# Minibinder designs against a TF-B3 domain protein from Salix

The target is a TF-B3 domain-containing protein from Salix, the willow genus; B3 domains are best known as DNA-binding modules of plant transcription factors. The binder is a small helical protein of 65 residues.

Target sequence: MEVLMEKILSRTDIERRLAFPTSSRRAFSMLEGETAVYFEATDTIEKKWNFRLSRRSVITGDWLQFVREKGLKVGDKMFMWREEGATGVRYSVRAERQIFRVWVNVQ

Starting binder sequence: MSLFDRVEEMVKEGPSEELEEVFGRLLMAGPYALIRFMEELKRRLDDPEQRRYLQETIQAVREVI

This is the structural model for those sequences.
């Protein structure tokens, strides 16, 4: 298991695009001339989301739909990781919200 | 005095760190357990502000489950 991102969501993340750690972006291979790579991530209720990761380390694609469907807000915590599975690398996402100083999974 | 009776008294006194700690512990045990606890508290309270506080809290928990 490799953690790709753990961050608190900003206003720009909620409104426009998810800023992605540059170190984790560099783990994705891009050929010369490619401006983005697409990958499928699975959430905690097994729904799949198609994210676009740009060379400039931002995530778009299904991101704003994910925000809207989950009702994500500024201050929520976002996790992304990958695992080696039987059929290749799998990407997973999870969001948490703080309620009564407890981080609760946003399903 | 039961935990339920103590929490009822804390709600009547108003929001506090102690009350939030109790709700947080219940939330860690399970979000549905907390919802059921707060629904029962709401049924016992007559004050509209106390009932509204509990309803808003229940709704906040439901938004994430």
């Amino acid at each position: 298991m490799e953690v790709l991102m753990e961050k608190i969501l900003s206003r720009t993340d909620i409104e426009r695009r998810l800023a992605f750690p540059t170190s984790s972006r560099r783990a994705f291979s891009m050929l010369e001339g490619e401006t983005a790579v697409y990958f499928e991530a699975t959430d905690t209720i097994e729904k799949k989301w198609n994210f676009r990761l740009s060379r400039r380390s931002v995530i778009t694609g299904d991101w704003l739909q994910f925000v809207r469907e989950k009702g994500l807000k500024v201050g929520d915590k976002m996790f992304m990781w990958r695992e080696e599975g039987a059929t290749g690398v799998r990407y997973s996402v999870r969001a948490e919200r703080q309620i009564f100083r407890v981080w609760v999974n946003v399903q | 005095m039961s935990l339920f009776d103590r929490v009822e008294e804390m709600v009547k006194e108003g929001p506090s760190e102690e009350l939030e700690e109790v709700f947080g512990r219940l939330l860690m045990a399970g979000p549905y357990a907390l919802i059921r606890f707060m629904e029962e508290l709401k049924r016992r309270l007559d004050d509209p502000e106390q009932r509204r506080y509990l309803q808003e809290t229940i709704q906040a928990v439901r938004e994430v489950i």

Everything said here about structure and binding is computed; nothing has been measured in a laboratory.

The site lies at the end of the target chain. Its strands supply R97, I99, V102, V104 and N105, and its loops supply F100, V106 and Q107. Most of this surface is greasy: branched aliphatic side chains with one exposed aromatic ring, F100. Positive charge borders it, from R97 and, further back in the sequence, K73.

The starting binder meets this site with two of its helices. From helix 2, E20 and F23 lie against F100, L27 sits on I99, V102 and V104, and M28 covers V102. From helix 4, T57 rests against F100, E63 forms salt bridges with K73 and R97, and V64 nestles among R97, I99, V104 and V106. The backbone of V64 also hydrogen-bonds with the backbone of Q107. Each design below changes the running best, which at first is this starting binder.

1. The first design is M28→W + V64→F. Both swaps put a large aromatic ring where a smaller greasy side chain was. M28, on helix 2, covers the target's V102; V64, near the end of helix 4, touches R97, I99, V104 and V106 and holds the backbone bond to Q107. Predicted binding is strongly reduced, and the running best stays as it was. Neither new side chain is placed with any confidence, so the old contacts cannot be assumed to survive. Both rings are bulkier than what they replace, and crowding is a likely cause, but the pair does not show which swap matters more.

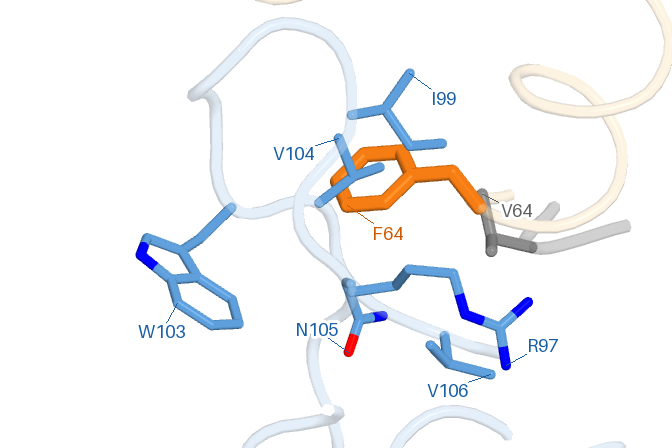
Close-up of V64→F, laid onto the earlier design's pose, with the old side chain in gray, the new one in orange and the target's R97, I99, W103, V104, N105 and V106 in blue. Each close-up shows one of several predicted models, with close polar atoms joined by dashes; the text goes by what most predictions agree on, which may be fewer bonds.

2. The next design is a single swap, A60→L, on helix 4. The alanine is small and only grazes the target's I99. Leucine is just as greasy but considerably larger. Predicted binding is improved, and L60 is carried forward into the new running best. The modelled contact hardly changes, since L60 also just grazes I99, so the contacts do not account for the gain. Extra greasy surface close to an aliphatic patch may contribute.

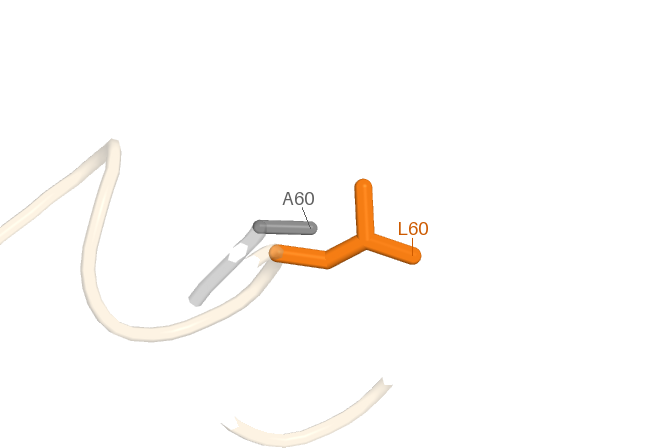
Close-up of A60→L on helix 4 of the binder, with no target residue near enough to be drawn.

3. This design combines L27→F + G30→D + R43→E. L27, in helix 2, sits on the target's I99, V102 and V104. G30, in a loop, and R43, on helix 3, have no steady contact with the target, and both swaps there add negative charge. Predicted binding is essentially unchanged, so the running best is kept. F27 now reaches I99, F100 and V104. Elsewhere, the binder's E17 gains a contact with the target's R101 and V61 gains one with F100, while M28 loses V102 and V64 loses I99 and V106. Contacts gained and lost may roughly cancel, and the three swaps cannot be judged separately.

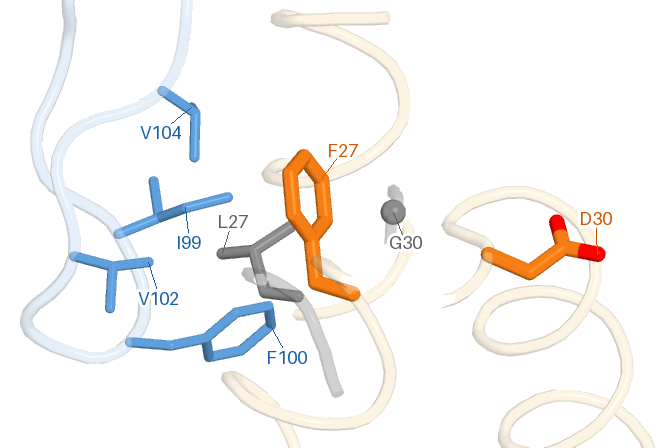
Close-up of L27→F and G30→D, with the target's I99, F100, V102 and V104.

4. Here the swap is V61→M, on helix 4. The valine grazes the target's I99. Methionine is also greasy, but longer, more flexible and unbranched. Predicted binding falls sharply, and V61 stays in the running best. The model offers no dependable position for M61. The longer side chain may be hard to accommodate here, even though its greasy character is retained.

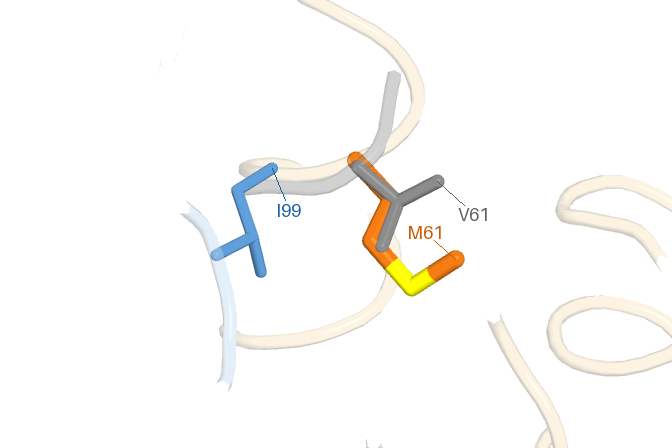
Close-up of V61→M, with the target's I99.

5. The swap V64→I adds a single carbon to the side chain that touches the target's R97, I99, V104 and V106. It is about the mildest change possible at this position, keeping both the greasiness and the branched shape. Predicted binding is reduced, plainly though not drastically, and valine is retained. I64 has no reliable modelled position. Since polarity and charge are the same, the small increase in size is the likeliest difference to matter.

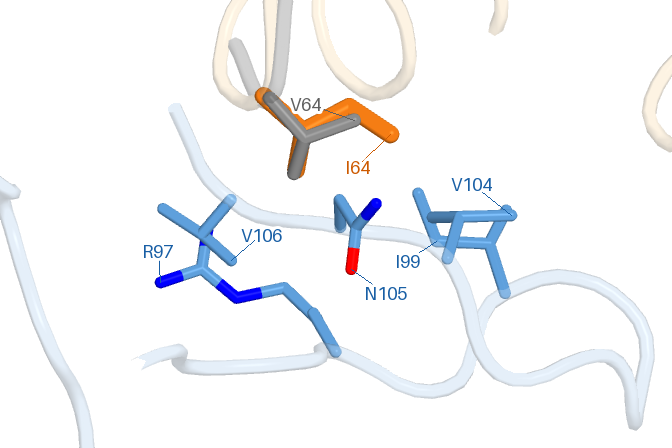
Close-up of V64→I, with the target's R97, I99, V104, N105 and V106.

6. Three contact residues change together in F23→V + T57→V + V64→W. F23, on helix 2, and T57, on helix 4, both rest against the target's F100. V64 has its usual four neighbours and its backbone bond to Q107. The swaps remove an aromatic ring at 23, replace a hydroxyl with a methyl at 57 and bring in the largest natural side chain at 64. The modelled interface deteriorates badly, and none of the three is kept. No new side chain is confidently placed. Losing a ring beside F100 and adding bulk at 64 could both hurt, but the trio cannot separate them.

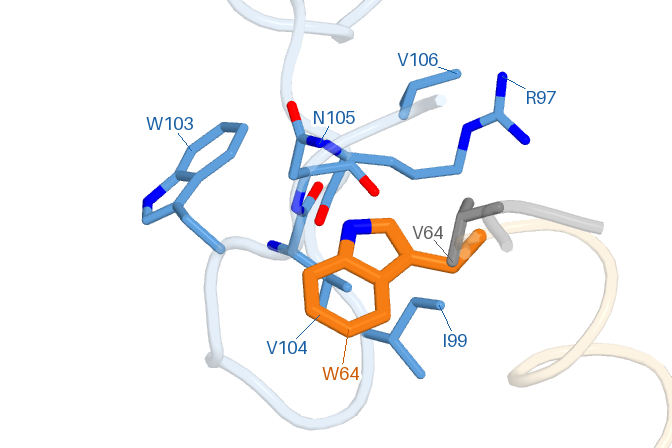
Close-up of V64→W, laid onto the earlier design's pose, with the target's R97, I99, W103, V104, N105 and V106.

7. The pair L27→F + V64→M brings back the phenylalanine already seen at 27, where leucine covers I99, V102 and V104 of the target. Beside it, the valine at 64 gives way to a longer, flexible greasy chain. Predicted binding is much reduced, and the running best does not change. Neither F27 nor M64 settles into a trustworthy position. F27 was part of a harmless trio earlier, which turns suspicion towards M64, although this pair alone does not prove it.

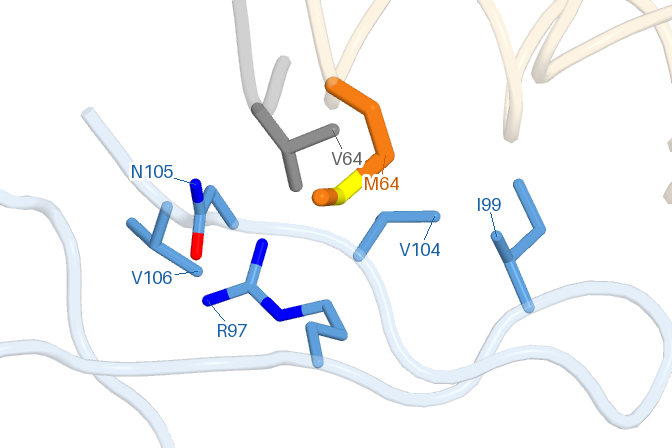
Close-up of V64→M, with the target's R97, I99, V104, N105 and V106.

8. E63→F replaces an acid on helix 4 with an aromatic ring. The glutamate forms salt bridges with the target's K73 and R97. This swap is predicted to be very harmful, and E63 remains. F63 has no dependable modelled contacts. Phenylalanine carries no charge, so it cannot answer the positive charges of K73 and R97, and that is the probable reason for the loss.

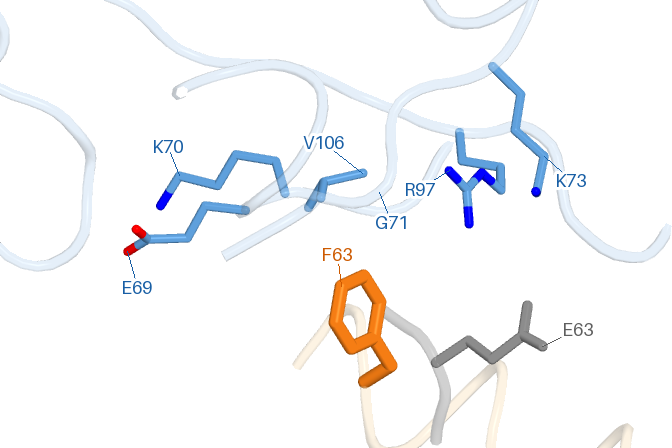
Close-up of E63→F, with the target's E69, K70, G71, K73, R97 and V106.

9. M1→S + F4→I changes the start of the binder. M1 lies in the leading loop and F4 in helix 1, and neither has a steady contact with the target. Predicted binding is improved, and both swaps enter the running best. S1 and I4 make no steady target contact either, so the interface gives no explanation. Any benefit probably comes through the binder itself, and it cannot be assigned to one swap.

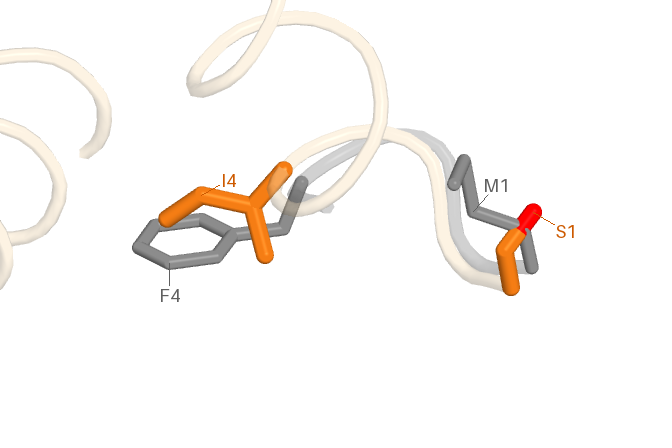
Close-up of M1→S and F4→I at the start of the binder, with no target residue near enough to be drawn.

10. A29→K + I65→L pairs a new positive charge on helix 2 with a subtle change of shape at the last residue. A29 has no steady contact with the target, while I65 grazes Q107. The modelled interface improves, and both swaps are carried forward. K29 still makes no steady contact, and L65 grazes Q107 just as isoleucine did. The contacts therefore leave the gain unexplained, and the credit is shared.

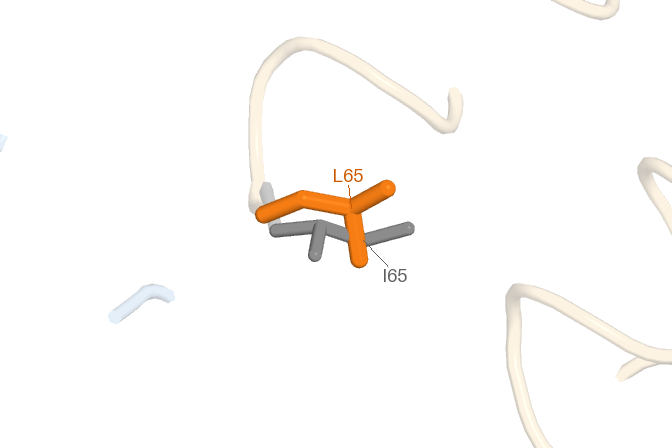
Close-up of I65→L at the end of the binder, with no target residue near enough to be drawn.

11. In R44→K + V64→M, the first swap keeps a positive charge on helix 3, at a residue with no steady target contact. The second puts methionine at 64 again, where valine now touches R97, I99 and V106 of the target and keeps its backbone bond to Q107. Predicted binding drops steeply, and the running best stands. Neither new residue has a confident position. R44→K conserves charge away from the target, so M64 is the likelier culprit, though the two were not tested apart.

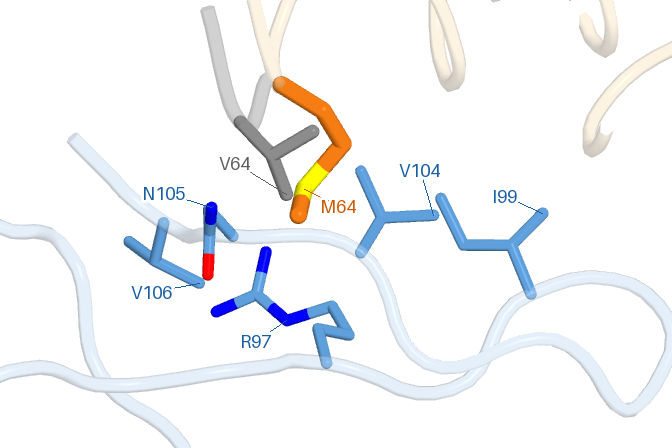
Close-up of V64→M, with the target's R97, I99, V104, N105 and V106.

12. F23→Y + G24→I + V64→M reworks helix 2 and the end of helix 4 together. F23 rests on the target's F100, G24 grazes F100 and V102, and V64 has the contacts just described. The swaps add a hydroxyl to one ring, a branched greasy chain where there was none, and a longer chain at 64. Predicted binding is again greatly reduced, and nothing is carried forward. This time the model does show contacts. Y23 stays on F100, I24 reaches F100 and R101, and M64 keeps the valine's contacts, the backbone bond included, and adds V104. The binder's E20 and E21 gain salt bridges with R101, and V61 gains I99, while L27 and M28 both lose V102. This richer list does not explain so poor a result, a reminder that counting contacts is not enough.

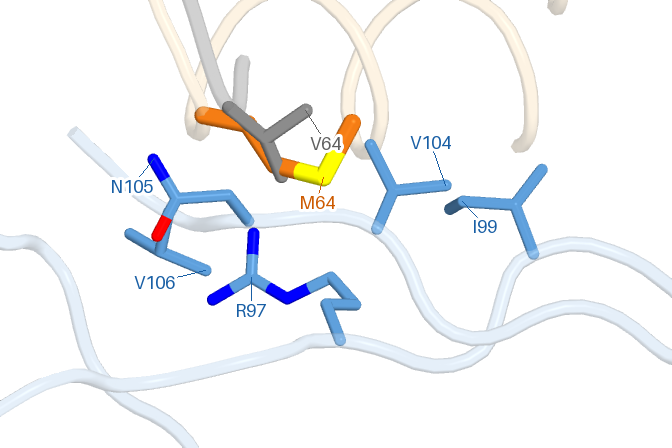
Close-up of V64→M, with the target's R97, I99, V104, N105 and V106.

13. V64→Q is tested alone. It replaces a compact greasy side chain with a longer one ending in a polar amide, at a spot lined by I99, V106 and the side chain of R97. The swap is predicted to be strongly harmful, and valine stays. Q64 cannot be placed with confidence. A polar group set against aliphatic neighbours is a plausible cause.

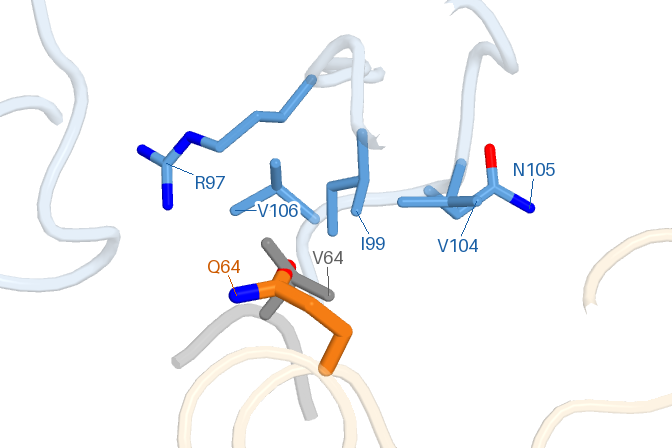
Close-up of V64→Q, with the target's R97, I99, V104, N105 and V106.

14. V64→P + L65→Q alters the last two residues. V64 brings its greasy contacts and its backbone bond to Q107, and L65 grazes that same Q107. Predicted binding collapses, and the running best is unchanged. Neither P64 nor Q65 has a reliable position. Proline's rigid ring fits poorly within a helix, which may disturb this end of the binder, but the part played by Q65 is unknown.

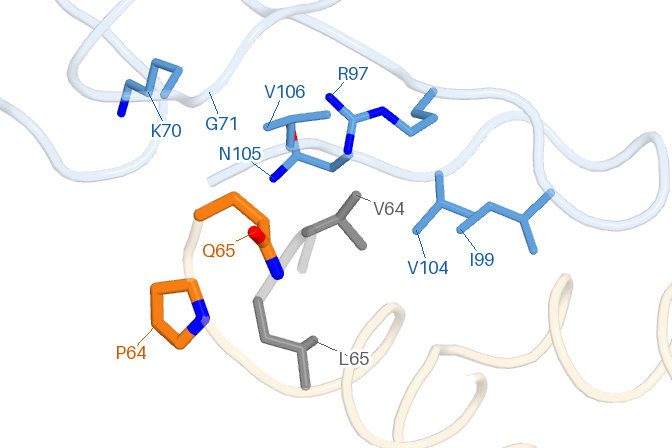
Close-up of V64→P and L65→Q, laid onto the earlier design's pose, with the target's K70, G71, R97, I99, V104, N105 and V106.

15. L34→Y, on helix 3, exchanges an aliphatic side chain for an aromatic one with a hydroxyl. In the running best, L34 lies against the target's F100. Predicted binding is improved, and Y34 is carried forward. The tyrosine still rests on F100, while L60 and V61 both gain contact with I99. In exchange, E63 loses its salt bridge with R97. An aromatic ring is a natural partner for F100, which may be why the trade pays.

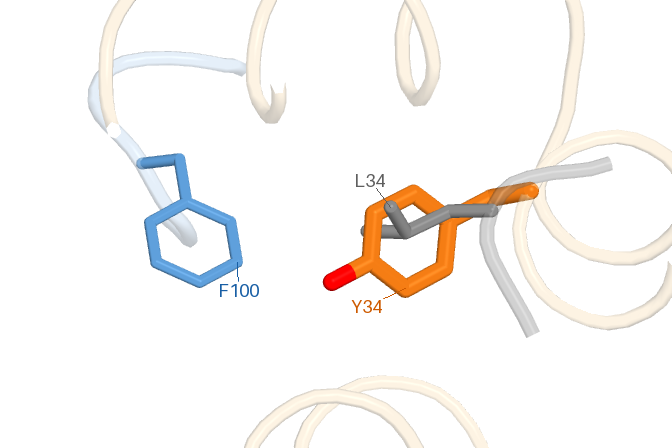
Close-up of L34→Y, with the target's F100.

16. V64→F returns, this time by itself. The valine again touches R97, I99, V104 and V106 and bonds through its backbone to Q107. Predicted binding is severely reduced, and V64 remains. F64 has no dependable position. Phenylalanine is greasy enough for these neighbours, so its size is the more likely problem. The first design's failure could therefore have come from this swap alone, although M28→W is still untested by itself.

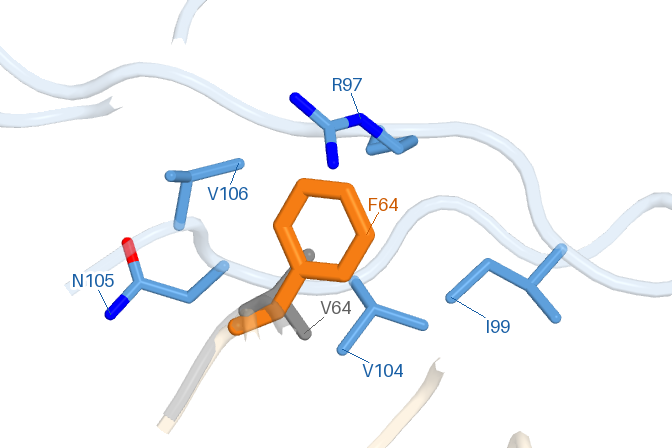
Close-up of V64→F, laid onto the earlier design's pose, with the target's R97, I99, V104, N105 and V106.

17. S2→P + F37→L + E63→D touches three helices. S2, at the start of helix 1, and F37, on helix 3, have no steady contact with the target. E63 now only grazes R97, and aspartate would keep its negative charge on a shorter side chain. Predicted binding is improved, and all three swaps are kept. P2 and L37 remain clear of the target, and D63 grazes R97 much as glutamate did. Y34 loses its contact with F100, so the contacts do not explain the gain, and no single swap can claim it.

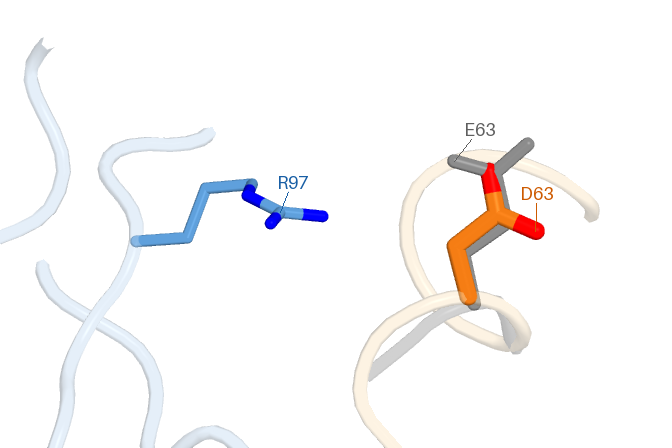
Close-up of E63→D, with the target's R97.

This last design is the overall best, and its predicted binding is far better than that of the starting binder.

Final binder sequence: SPLIDRVEEMVKEGPSEELEEVFGRLLMKGPYAYIRLMEELKRRLDDPEQRRYLQETIQLVRDVL

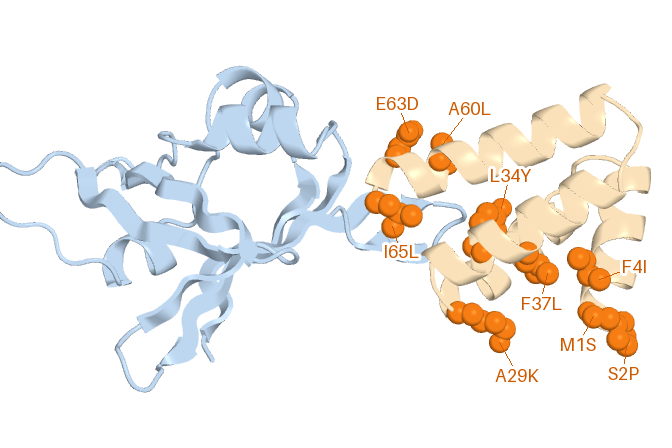
The whole final complex, with the target in pale blue, the binder in pale orange and the side chains that differ from the start as orange spheres.

What this target wants, as far as the predictions show, is a compact greasy face from helices 2 and 4. In the final model, E20, F23 and T57 lie against F100, L27 covers I99, V102 and V104, and M28 covers V102. L60 and V61 meet I99, and V64 sits among R97, I99, V104 and V106 while its backbone bonds to Q107.

Position 64 is the most demanding. The predictions favor valine over everything tried: isoleucine, glutamine and phenylalanine are harmful on their own, and methionine, tryptophan and proline appear only in harmful combinations. A small, branched, greasy side chain is the safe choice. Close by, position 61 favors valine over methionine, while position 60 favors leucine over alanine. Greasiness alone is therefore not enough, because the size that suits one position may not suit its neighbour.

Position 63 favors an acid facing the positive charge of R97 and K73. Phenylalanine is harmful there, while aspartate is accepted within a helpful trio. A full salt bridge with R97 seems dispensable, since predicted binding improves in the design that loses it. Position 34 favors tyrosine over leucine.

Other positions are less certain. Phenylalanine at 27 is harmless in one combination and part of a harmful one in another. Changes at 23, 24, 28 and 57 were seen only in harmful groups, so keeping the original residues is prudent rather than proven. Swaps away from the target, at 1, 2, 4, 29 and 37, occur in helpful groups, which suggests that the rest of the binder deserves attention too. Above all, the predictions advise against bulk, polarity or proline at 64, and against trusting a longer list of contacts as a sign of better binding.